The target is an HPF/RaiA family ribosome-associated protein from Planctomycetota, or possibly one domain of it.

Target sequence: MRIQVFARNVTLAPSLAEFIERRLQFALGRFSSRVNEVMVRLDDLNGPRGGVDQQCRIDASVLPSAHKTAAGKGASIHAAVCQAADRIARAVRKDLTRRRTCRVRAGRRAGM

Starting antibody Fv, with its heavy and light chains each numbered sequentially: VH: EVQLLESGPGLVKPSQTLSLTCTVSGGSVITKFQSRSWIRQHPGKGLEWIGYISYRLYIYYNPSLKSRVAMSVDTSKNQFSLTLSSVTAADTAVYYCARISYYTDAFDIWGQGTLVTVSS VL: DIQMTQSPSSLSASVGDRVTIACRASQSISGLLNWYQQKPGKAPKLLIYAADNLESGVPSRFSGSGSGTDFTLTISSVRPEDFATYFCQQGLEPPFTFGQGTKVDIK

Here is the predicted structure of the unmutated complex.
Amino acid sequence: MRIQVFARNVTLAPSLAEFIERRLQFALGRFSSRVNEVMVRLDDLNGPRGGVDQQCRIDASVLPSAHKTAAGKGASIHAAVCQAADRIARAVRKDLTRRRTCRVRAGRRAGM
Amino acid sequence: EVQLLESGPGLVKPSQTLSLTCTVSGGSVITKFQSRSWIRQHPGKGLEWIGYISYRLYIYYNPSLKSRVAMSVDTSKNQFSLTLSSVTAADTAVYYCARISYYTDAFDIWGQGTLVTVSS
Amino acid sequence: DIQMTQSPSSLSASVGDRVTIACRASQSISGLLNWYQQKPGKAPKLLIYAADNLESGVPSRFSGSGSGTDFTLTISSVRPEDFATYFCQQGLEPPFTFGQGTKVDIK
């Protein structure tokens, strides 16, 4: 699973890059054979104004050809990353569960 | 099976430098998606995170110790190390080395711990 | 820094009792809460990661729940080997911080 991080109006310090990698390996690592590339986009839309303005978008390529996206927001970039990571993991899990359900129905018919 | 073992002096005099080494067996000290950490436990008190070294060799320290602490890795010996300068009795604790696995995002392997006493 | 507060500080339980330990974070930690067991003279052992995931080899009588700031460790039916001190820990951001611990004693 390859992870790329792009930051706008957010300093991508090594500690933040490490946090993002840990969080994505935790969220998606069990799907690593099915998730090809993950792109993370960070933005701080209002800067010094404060509030819930930190954003994270995550795009995941799910083999063979699916594309999943999720977003998160927070008062801190860490919170935005956590929310986005949680949401992308759910989207990937839902997609893989739907595919498994279709295969189970096809497999039952074949075994009969 | 990965195992961690702390080694170093059990007694250190005030104002001296505490030095500890963690030896990794059953795996490499630098392993993708793992970080190495030091944690201490004061007598009758809770646990305090000291810092960690990422597999990319970035080092992060607890701000409460940052001015006195240093951590390093020696890949040729498969070890990582801790030094704490200018120690006082407040630095008396059991010192643990530990692993963070990125798949659990937790301290999932600990060494047995070594007691370090700071005393005259 | 994110402060972690456990309650109670200690409790006594009989074998077979349901034990519940609470952990509160001073701010939201997005479910990045880990639980450890420590027996006297031993290192802590990971029990539960990310609020509700059991570490490999941990008995199913252990469970975790919670999100945001409020988390719970539950032992559904306490065994003699469960008498230990339990710590919670936030993994959201450095400095990683631990609760003060909850000692569970047999009665």
């Amino acid at each position: 699973m390859r992870i790329q991080v792009f930051a706008r109006n957010v300093t991508l310090a090594p500690s933040l890059a490490e946090f993002i990698e840990r969080r994505l390996q935790f969220a998606l690592g069990r799907f690593s054979s099915r998730v090809n590339e993950v792109m993370v986009r960070l933005d701080d839309l209002n800067g010094p104004r404060g509030g819930v303005d930190q954003q994270c978008r995550i795009d995941a390529s799910v083999l063979p050809s699916a594309h999943k996206t999720a977003a998160g927001k927070g008062a801190s970039i860490h919170a935005a990353v956590c929310q986005a990571a949680d949401r992308i993991a759910r989207a990937v899990r839902k997609d893989l569960t739907r595919r498994r359900t279709c295969r189970v129905r096809a497999g039952r018919r074949a075994g009969m | 099976e990965v195992q961690l073992l702390e080694s170093g002096p059990g007694l250190v005099k005030p104002s001296q430098t505490l030095s500890l080494t963690c030896t990794v067996s059953g795996g490499s000290v630098i392993t993708k998606f793992q970080s190495r950490s030091w944690i201490r436990q004061h007598p009758g008190k809770g646990l305090e995170w000291i810092g960690y070294i990422s597999y990319r060799l970035y080092i992060y320290y607890n701000p409460s110790l940052k001015s006195r602490v240093a951590m390093s890795v020696d890949t040729s010996k498969n070890q990582f190390s801790l030094t704490l300068s200018s120690v006082t009795a407040a630095d008396t604790a059991v010192y643990y080395c530990a692993r963070i696995s990125y798949y659990t995002d937790a301290f999932d392997i600990w060494g047995q711990g070594t007691l370090v006493t700071v005393s005259s | 820094d994110i402060q972690m507060t456990q309650s109670p500080s200690s409790l006594s339980a009989s074998v077979g009792d349901r034990v519940t330990i609470a952990c509160r974070a001073s701010q939201s930690i997005s479910g990045l809460l880990n639980w450890y067991q420590q027996k006297p003279g031993k290192a802590p052992k990971l029990l539960i990661y990310a609020a509700d995931n059991l570490e490999s080899g941990v008995p199913s009588r252990f469970s975790g729940s919670g999100s945001g700031t409020d988390f719970t460790l539950t032992i559904s039916s306490v065994r003699p080997e469960d008498f230990a001190t339990y710590f919670c820990q936030q993994g959201l951001e450095p400095p990683f911080t631990f609760g003060q611990g909850t000692k569970v004693d047999i009665k």

All structures and effects on binding here are computed predictions, not measurements.

## Step 1: Heavy position 54

The substitution is heavy serine 54 to arginine, in CDR-H2, where the serine hydrogen-bonds to target Glu18. Where is this variant predicted to land relative to the reference, which for now is the starting design?

Below it, so the reference stays. The variant cannot be placed on the target with confidence. Arginine might seem a natural partner for a glutamate, but its long side chain probably does not fit where serine does.

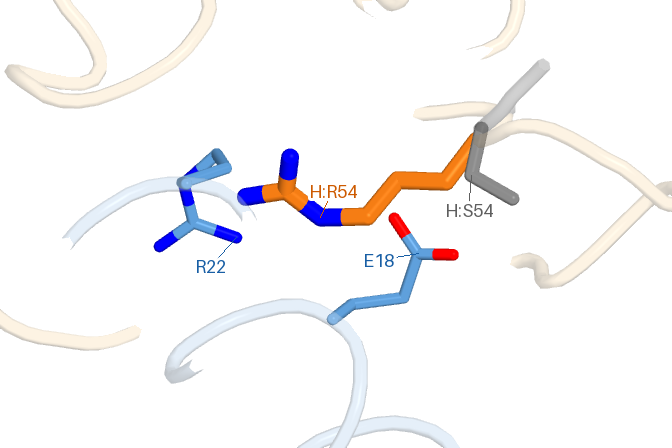
Heavy serine 54 to arginine, overlaid on the earlier pose near target Glu18 and Arg22, with the old side chain gray, the new one orange and target residues blue. The close-ups each come from a single predicted structure, whose polar contacts are dashed; the discussion ignores those that don't recur across predictions.

## Step 2: Light position 92

Light leucine 92 to lysine changes a CDR-L3 residue that rests against target Phe19. Could you tell me whether this improves the predicted affinity?

No, predicted affinity drops, and leucine stays. No reliable binding pose emerges. The likely reason is that a charged amine is a poor neighbor for a hydrophobic ring.

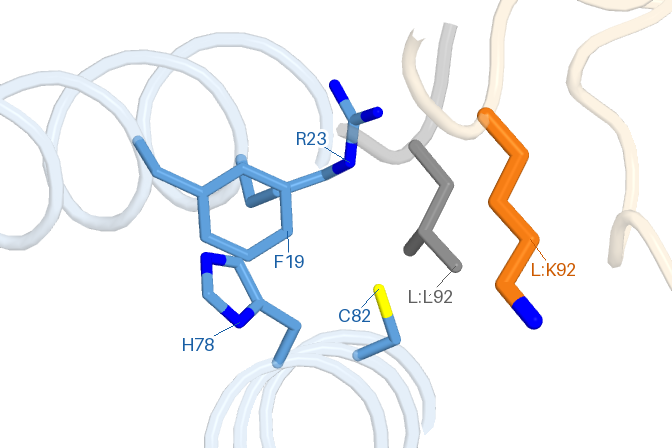
Light leucine 92 to lysine, with target Phe19, Arg23, His78 and Cys82.

## Step 3: Heavy position 52

Heavy tyrosine 52 to tryptophan replaces a CDR-H2 residue that hydrogen-bonds to target Arg22. Might this variant be expected to bind more poorly?

No, it should bind better, and it becomes the reference. Heavy Trp52 lies against Arg22 without the hydrogen bond, and heavy Tyr58 gains contact with target Glu18. A broad aromatic face may suit the arginine, though the gain could also come from neighbors settling differently.

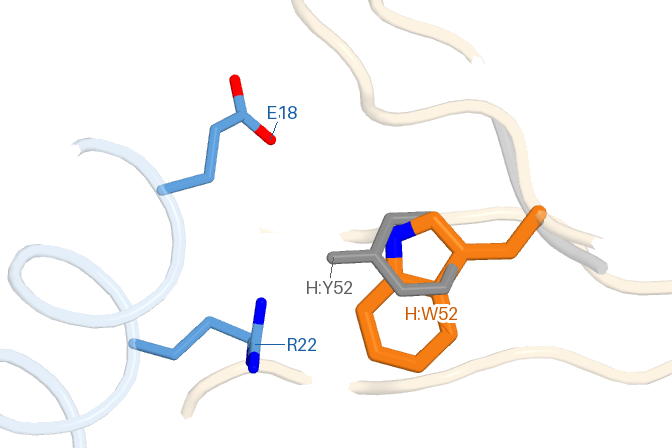
Heavy tyrosine 52 to tryptophan, with target Glu18 and Arg22.

## Step 4: Heavy position 56

Heavy Arg56, in CDR-H2, touches target Glu18 and forms a salt bridge with target Glu21. What is the predicted effect of arginine 56 to threonine on binding?

Negative, so arginine stays. Threonine makes no lasting contact with the target. Heavy Trp52 gains a hydrogen bond to Glu18, but heavy Ser54 loses its own, and heavy Tyr58 no longer touches that residue. These glutamates appear to favor the reach and positive charge that threonine lacks.

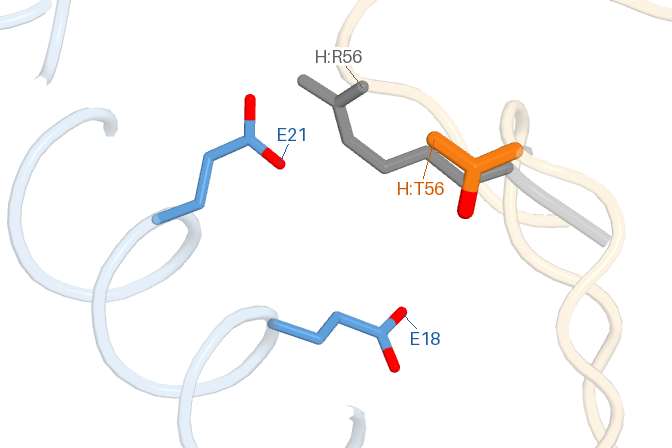
Heavy arginine 56 to threonine, with target Glu18 and Glu21.

## Step 5: Heavy position 103

In the reference, heavy Tyr103 of CDR-H3 leans against target Gln25. Is predicted binding enhanced by tyrosine 103 to arginine?

Yes, enhanced, and the arginine is carried forward. It only grazes target Phe26, so the contacts do not explain the improvement.

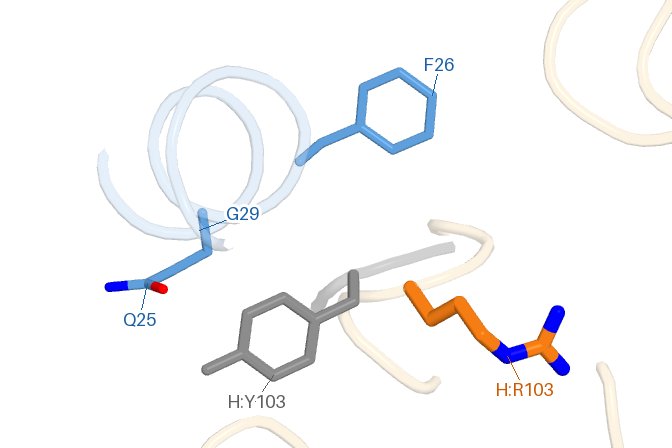
Heavy tyrosine 103 to arginine, with target Gln25, Phe26 and Gly29.

## Step 6: Heavy position 54

The substitution is heavy serine 54 to tyrosine, at a point where the serine sits against target Glu18. Where is the variant predicted to land relative to the reference?

Far below it, and serine stays. The prediction finds no trustworthy pose. Arginine and tyrosine differ in charge but are both much larger than serine, which suggests that space is the constraint here.

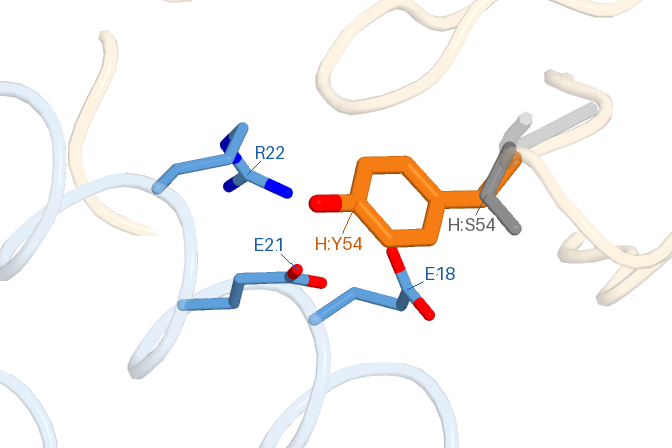
Heavy serine 54 to tyrosine, overlaid on the earlier pose near target Glu18, Glu21 and Arg22.

## Step 7: Light position 93

Light Glu93, in CDR-L3, lies against target His78 and hydrogen-bonds to it. Can you say whether glutamate 93 to leucine improves the predicted affinity?

Yes, it does, and this variant is the new reference. Leucine keeps the contact with His78 without the hydrogen bond, while heavy Arg56 picks up contact with target Glu18. Nonpolar packing against the histidine ring may be worth more than a bond that requires stripping water from a carboxylate.

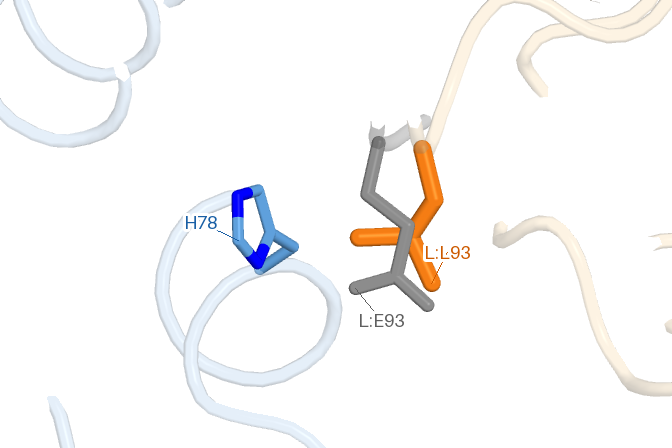
Light glutamate 93 to leucine, with target His78.

## Step 8: Heavy positions 52 and 105

Two heavy substitutions come together: tryptophan 52 to tyrosine and aspartate 105 to glutamate. Trp52 rests on target Arg22, while Asp105, in CDR-H3, touches Arg22 and forms salt bridges with it and target Arg23. Might this variant be expected to bind more poorly?

Yes, poorer binding is expected, and neither substitution is kept. Tyr52 has no stable contact. Glu105 retains the salt bridges but now lies along Arg23.

Other contacts shift too: heavy Phe33 gains target Arg22 and heavy Tyr102 gains target Phe26, while heavy Tyr55 and Tyr102 lose packing with target Glu21, and light Leu32 leaves Arg23. The longer acid may displace its neighbors, but this step alone cannot separate the two substitutions.

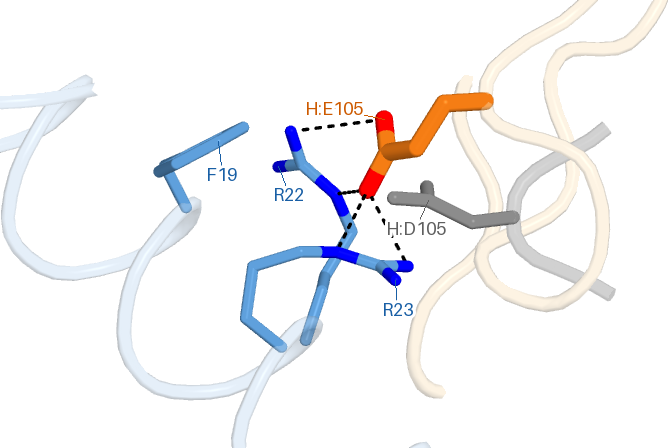
Heavy aspartate 105 to glutamate, with target Phe19, Arg22 and Arg23.

## Step 9: Heavy position 33

Heavy Phe33, in CDR-H1, contacts target Gln25. What, is the predicted effect of phenylalanine 33 to tryptophan?

Neutral, and the reference keeps phenylalanine. Tryptophan touches target Glu21 as well as Gln25. There seems to be room for a larger ring, but little reward for covering more of this polar surface.

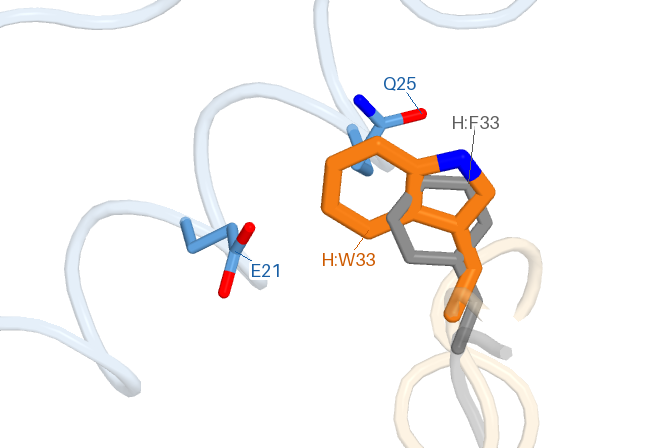
Heavy phenylalanine 33 to tryptophan, with target Glu21 and Gln25.

## Step 10: Light positions 32 and 49

This step pairs light leucine 32 to phenylalanine with light tyrosine 49 to serine. Leu32, in CDR-L1, nestles against target Phe19, Arg23 and Cys82, and the framework residue Tyr49 meets target Phe26. Does the pair enhance predicted binding?

No, it is essentially unaltered, and the reference stands. Phe32 touches Arg23 and Phe26, while Ser49 has no persistent contact. Heavy Arg103 reaches target Gly29 and hydrogen-bonds to its backbone, and the backbone of light Gly91 bonds to target Arg22.

In exchange, packing is lost between heavy Tyr55 and target Glu21, heavy Asp105 and Arg22, and light Ser30 and Cys82. The new ring may make up for the lost one at Phe26, but neither substitution is tested alone.

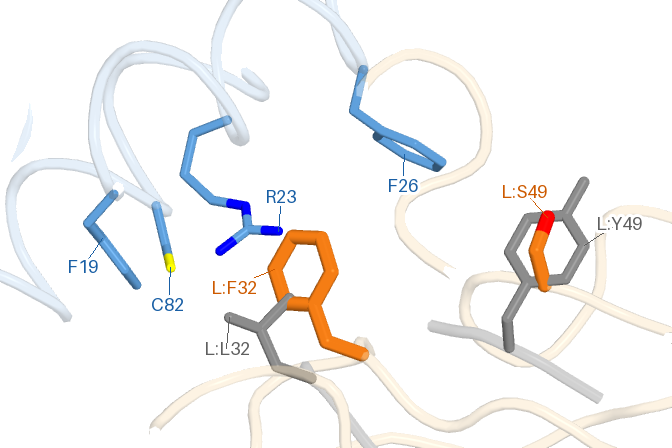
Light leucine 32 to phenylalanine and tyrosine 49 to serine, with target Phe19, Arg23, Phe26 and Cys82.

## Step 11: Heavy position 55

Heavy tyrosine 55 to phenylalanine removes the hydroxyl from a CDR-H2 residue that lies against target Glu21 and hydrogen-bonds to it. Where does the prediction put this variant relative to the reference?

On par, so tyrosine remains. Phenylalanine only brushes Glu21, and heavy Arg56 loses contact with target Glu18. The hydrogen bond seems to add little, perhaps because water can satisfy the glutamate just as well.

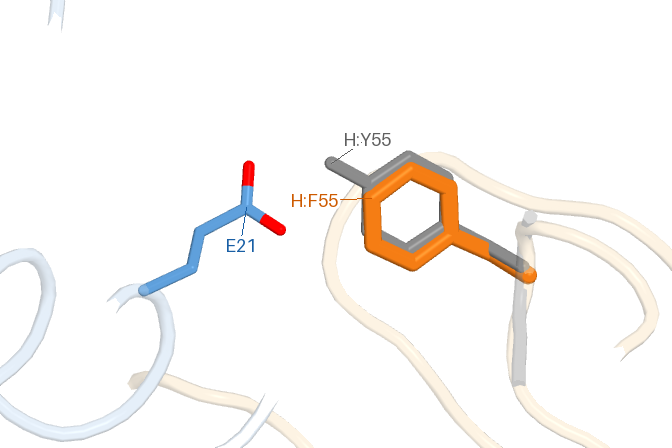
Heavy tyrosine 55 to phenylalanine, with target Glu21.

## Step 12: Heavy position 52

Here heavy tryptophan 52 to tyrosine is made alone, replacing the ring that rests on target Arg22. Would you tell me whether predicted affinity improves?

No, it holds steady, and tryptophan stays. Tyrosine hydrogen-bonds to Arg22 as it did at the start, so the advantage of tryptophan in step 3 seems to depend on the surrounding design. The result also points to heavy Glu105, alone or in combination with Tyr52, as the source of the loss in step 8.

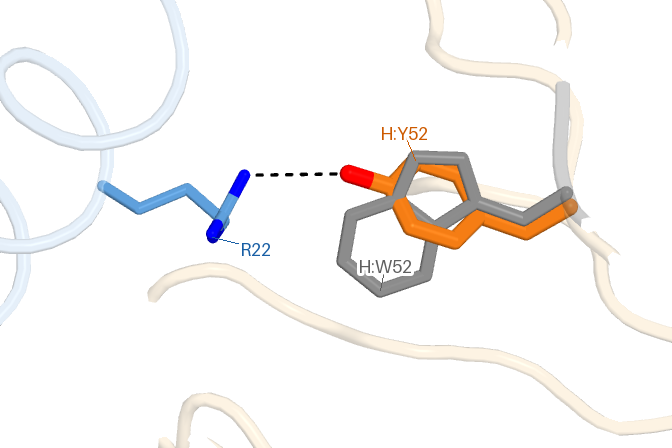
Heavy tryptophan 52 to tyrosine, with target Arg22.

## Step 13: Heavy position 104 and light position 92

Heavy threonine 104 to arginine is combined with light leucine 92 to isoleucine. Thr104, in CDR-H3, skims target Phe26, and Leu92 now contacts target Phe19 and His78. Might the variant be expected to bind more poorly?

No, it should bind better, and both substitutions enter the reference. Each new residue keeps much the same contacts as the old one, but heavy Arg103 now lies against Gly29 and Arg30 in a target loop. A shift in CDR-H3 or a better fit of isoleucine could be responsible, and neither substitution can be credited alone.

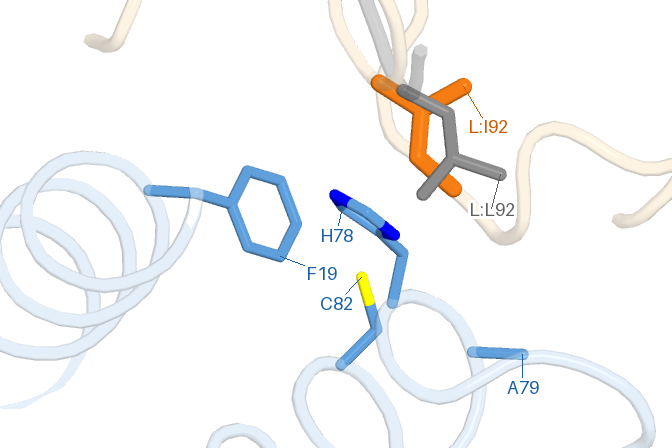
Light leucine 92 to isoleucine, with target Phe19, His78, Ala79 and Cys82.

## Step 14: Light position 92

Light Ile92 sits against target Phe19 and His78. In a word or two, how is isoleucine 92 to lysine predicted to affect binding?

Very negatively, so isoleucine stays. As in step 2, lysine leaves the complex without a dependable pose. Leucine and isoleucine are both accommodated, which suggests that this patch favors a nonpolar side chain and resists a buried charge.

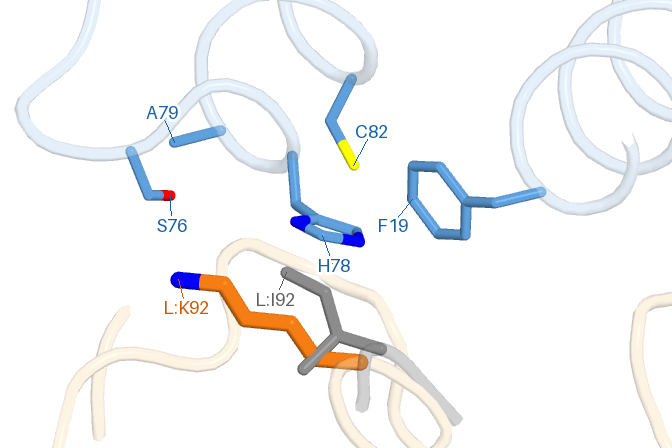
Light isoleucine 92 to lysine, overlaid on the earlier pose near target Phe19, Ser76, His78, Ala79 and Cys82.

## Step 15: Light position 96

Light Phe96, in CDR-L3, makes only glancing contact with target Arg22. Is predicted binding enhanced by phenylalanine 96 to aspartate?

No, it is greatly diminished, and phenylalanine stays. Aspartate forms no salt bridge with Arg22, nor any other lasting target contact. Losing so faint a contact hardly explains the drop. This position often packs between the heavy and light domains, so the ring may support the binding site from within.

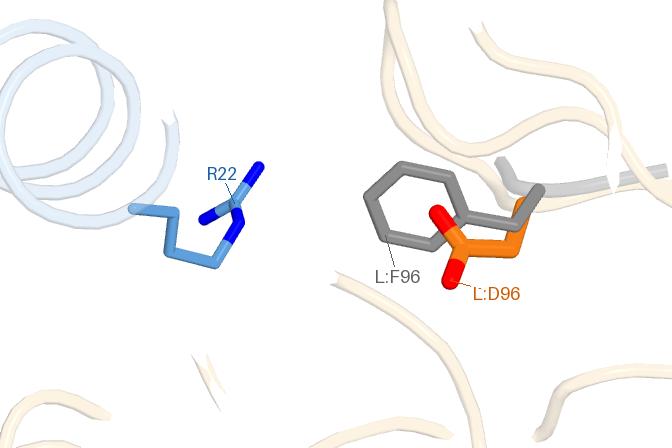
Light phenylalanine 96 to aspartate, with target Arg22.

## What the predictions favor

The best design is the reference from step 13, predicted to bind far better than the start, with a confidently modelled interface. It carries heavy Trp52, Arg103 and Arg104, and light Ile92 and Leu93.

Final sequence: VH: EVQLLESGPGLVKPSQTLSLTCTVSGGSVITKFQSRSWIRQHPGKGLEWIGWISYRLYIYYNPSLKSRVAMSVDTSKNQFSLTLSSVTAADTAVYYCARISYRRDAFDIWGQGTLVTVSS VL: DIQMTQSPSSLSASVGDRVTIACRASQSISGLLNWYQQKPGKAPKLLIYAADNLESGVPSRFSGSGSGTDFTLTISSVRPEDFATYFCQQGILPPFTFGQGTKVDIK

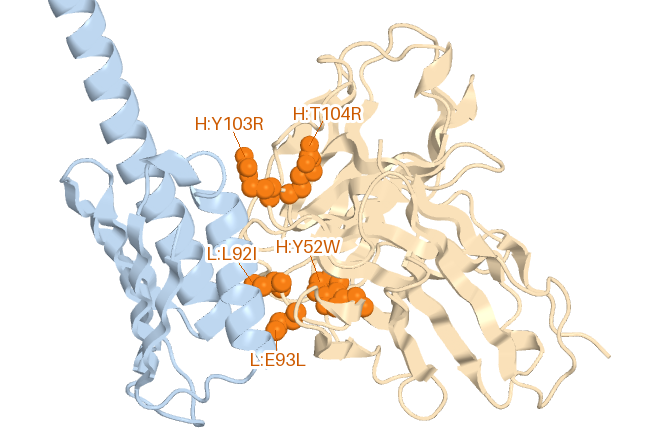
The final complex, with the target pale blue, the binder pale orange and side chains that differ from the start as orange spheres.

The heavy chain mainly grips the target's helical stretch from Pro14 to Phe26. At target Glu18 and Glu21, the predictions favor a small serine at heavy 54 and a long, positive arginine at heavy 56. At target Arg22 and Arg23, they favor the short acid at heavy 105, with tryptophan or tyrosine at heavy 52 beside Arg22.

Heavy Tyr102 spans target Glu21, Arg22 and Gln25, though it is never varied. Heavy 33 and 55 each accept either aromatic residue tried. Arginine is favored at heavy 103, which ends up beside target Gly29 and Arg30, while arginine at heavy 104 is supported only together with light Ile92.

The light chain covers target Phe19, Phe26, His78 and Cys82. Here the predictions favor branched nonpolar residues at light 92 and 93, with hydrophobic cover from light 32 and 49 and phenylalanine retained at light 96. They argue against bulk at heavy 54, a short neutral residue at heavy 56, lysine at light 92, aspartate at light 96 and probably a longer acid at heavy 105.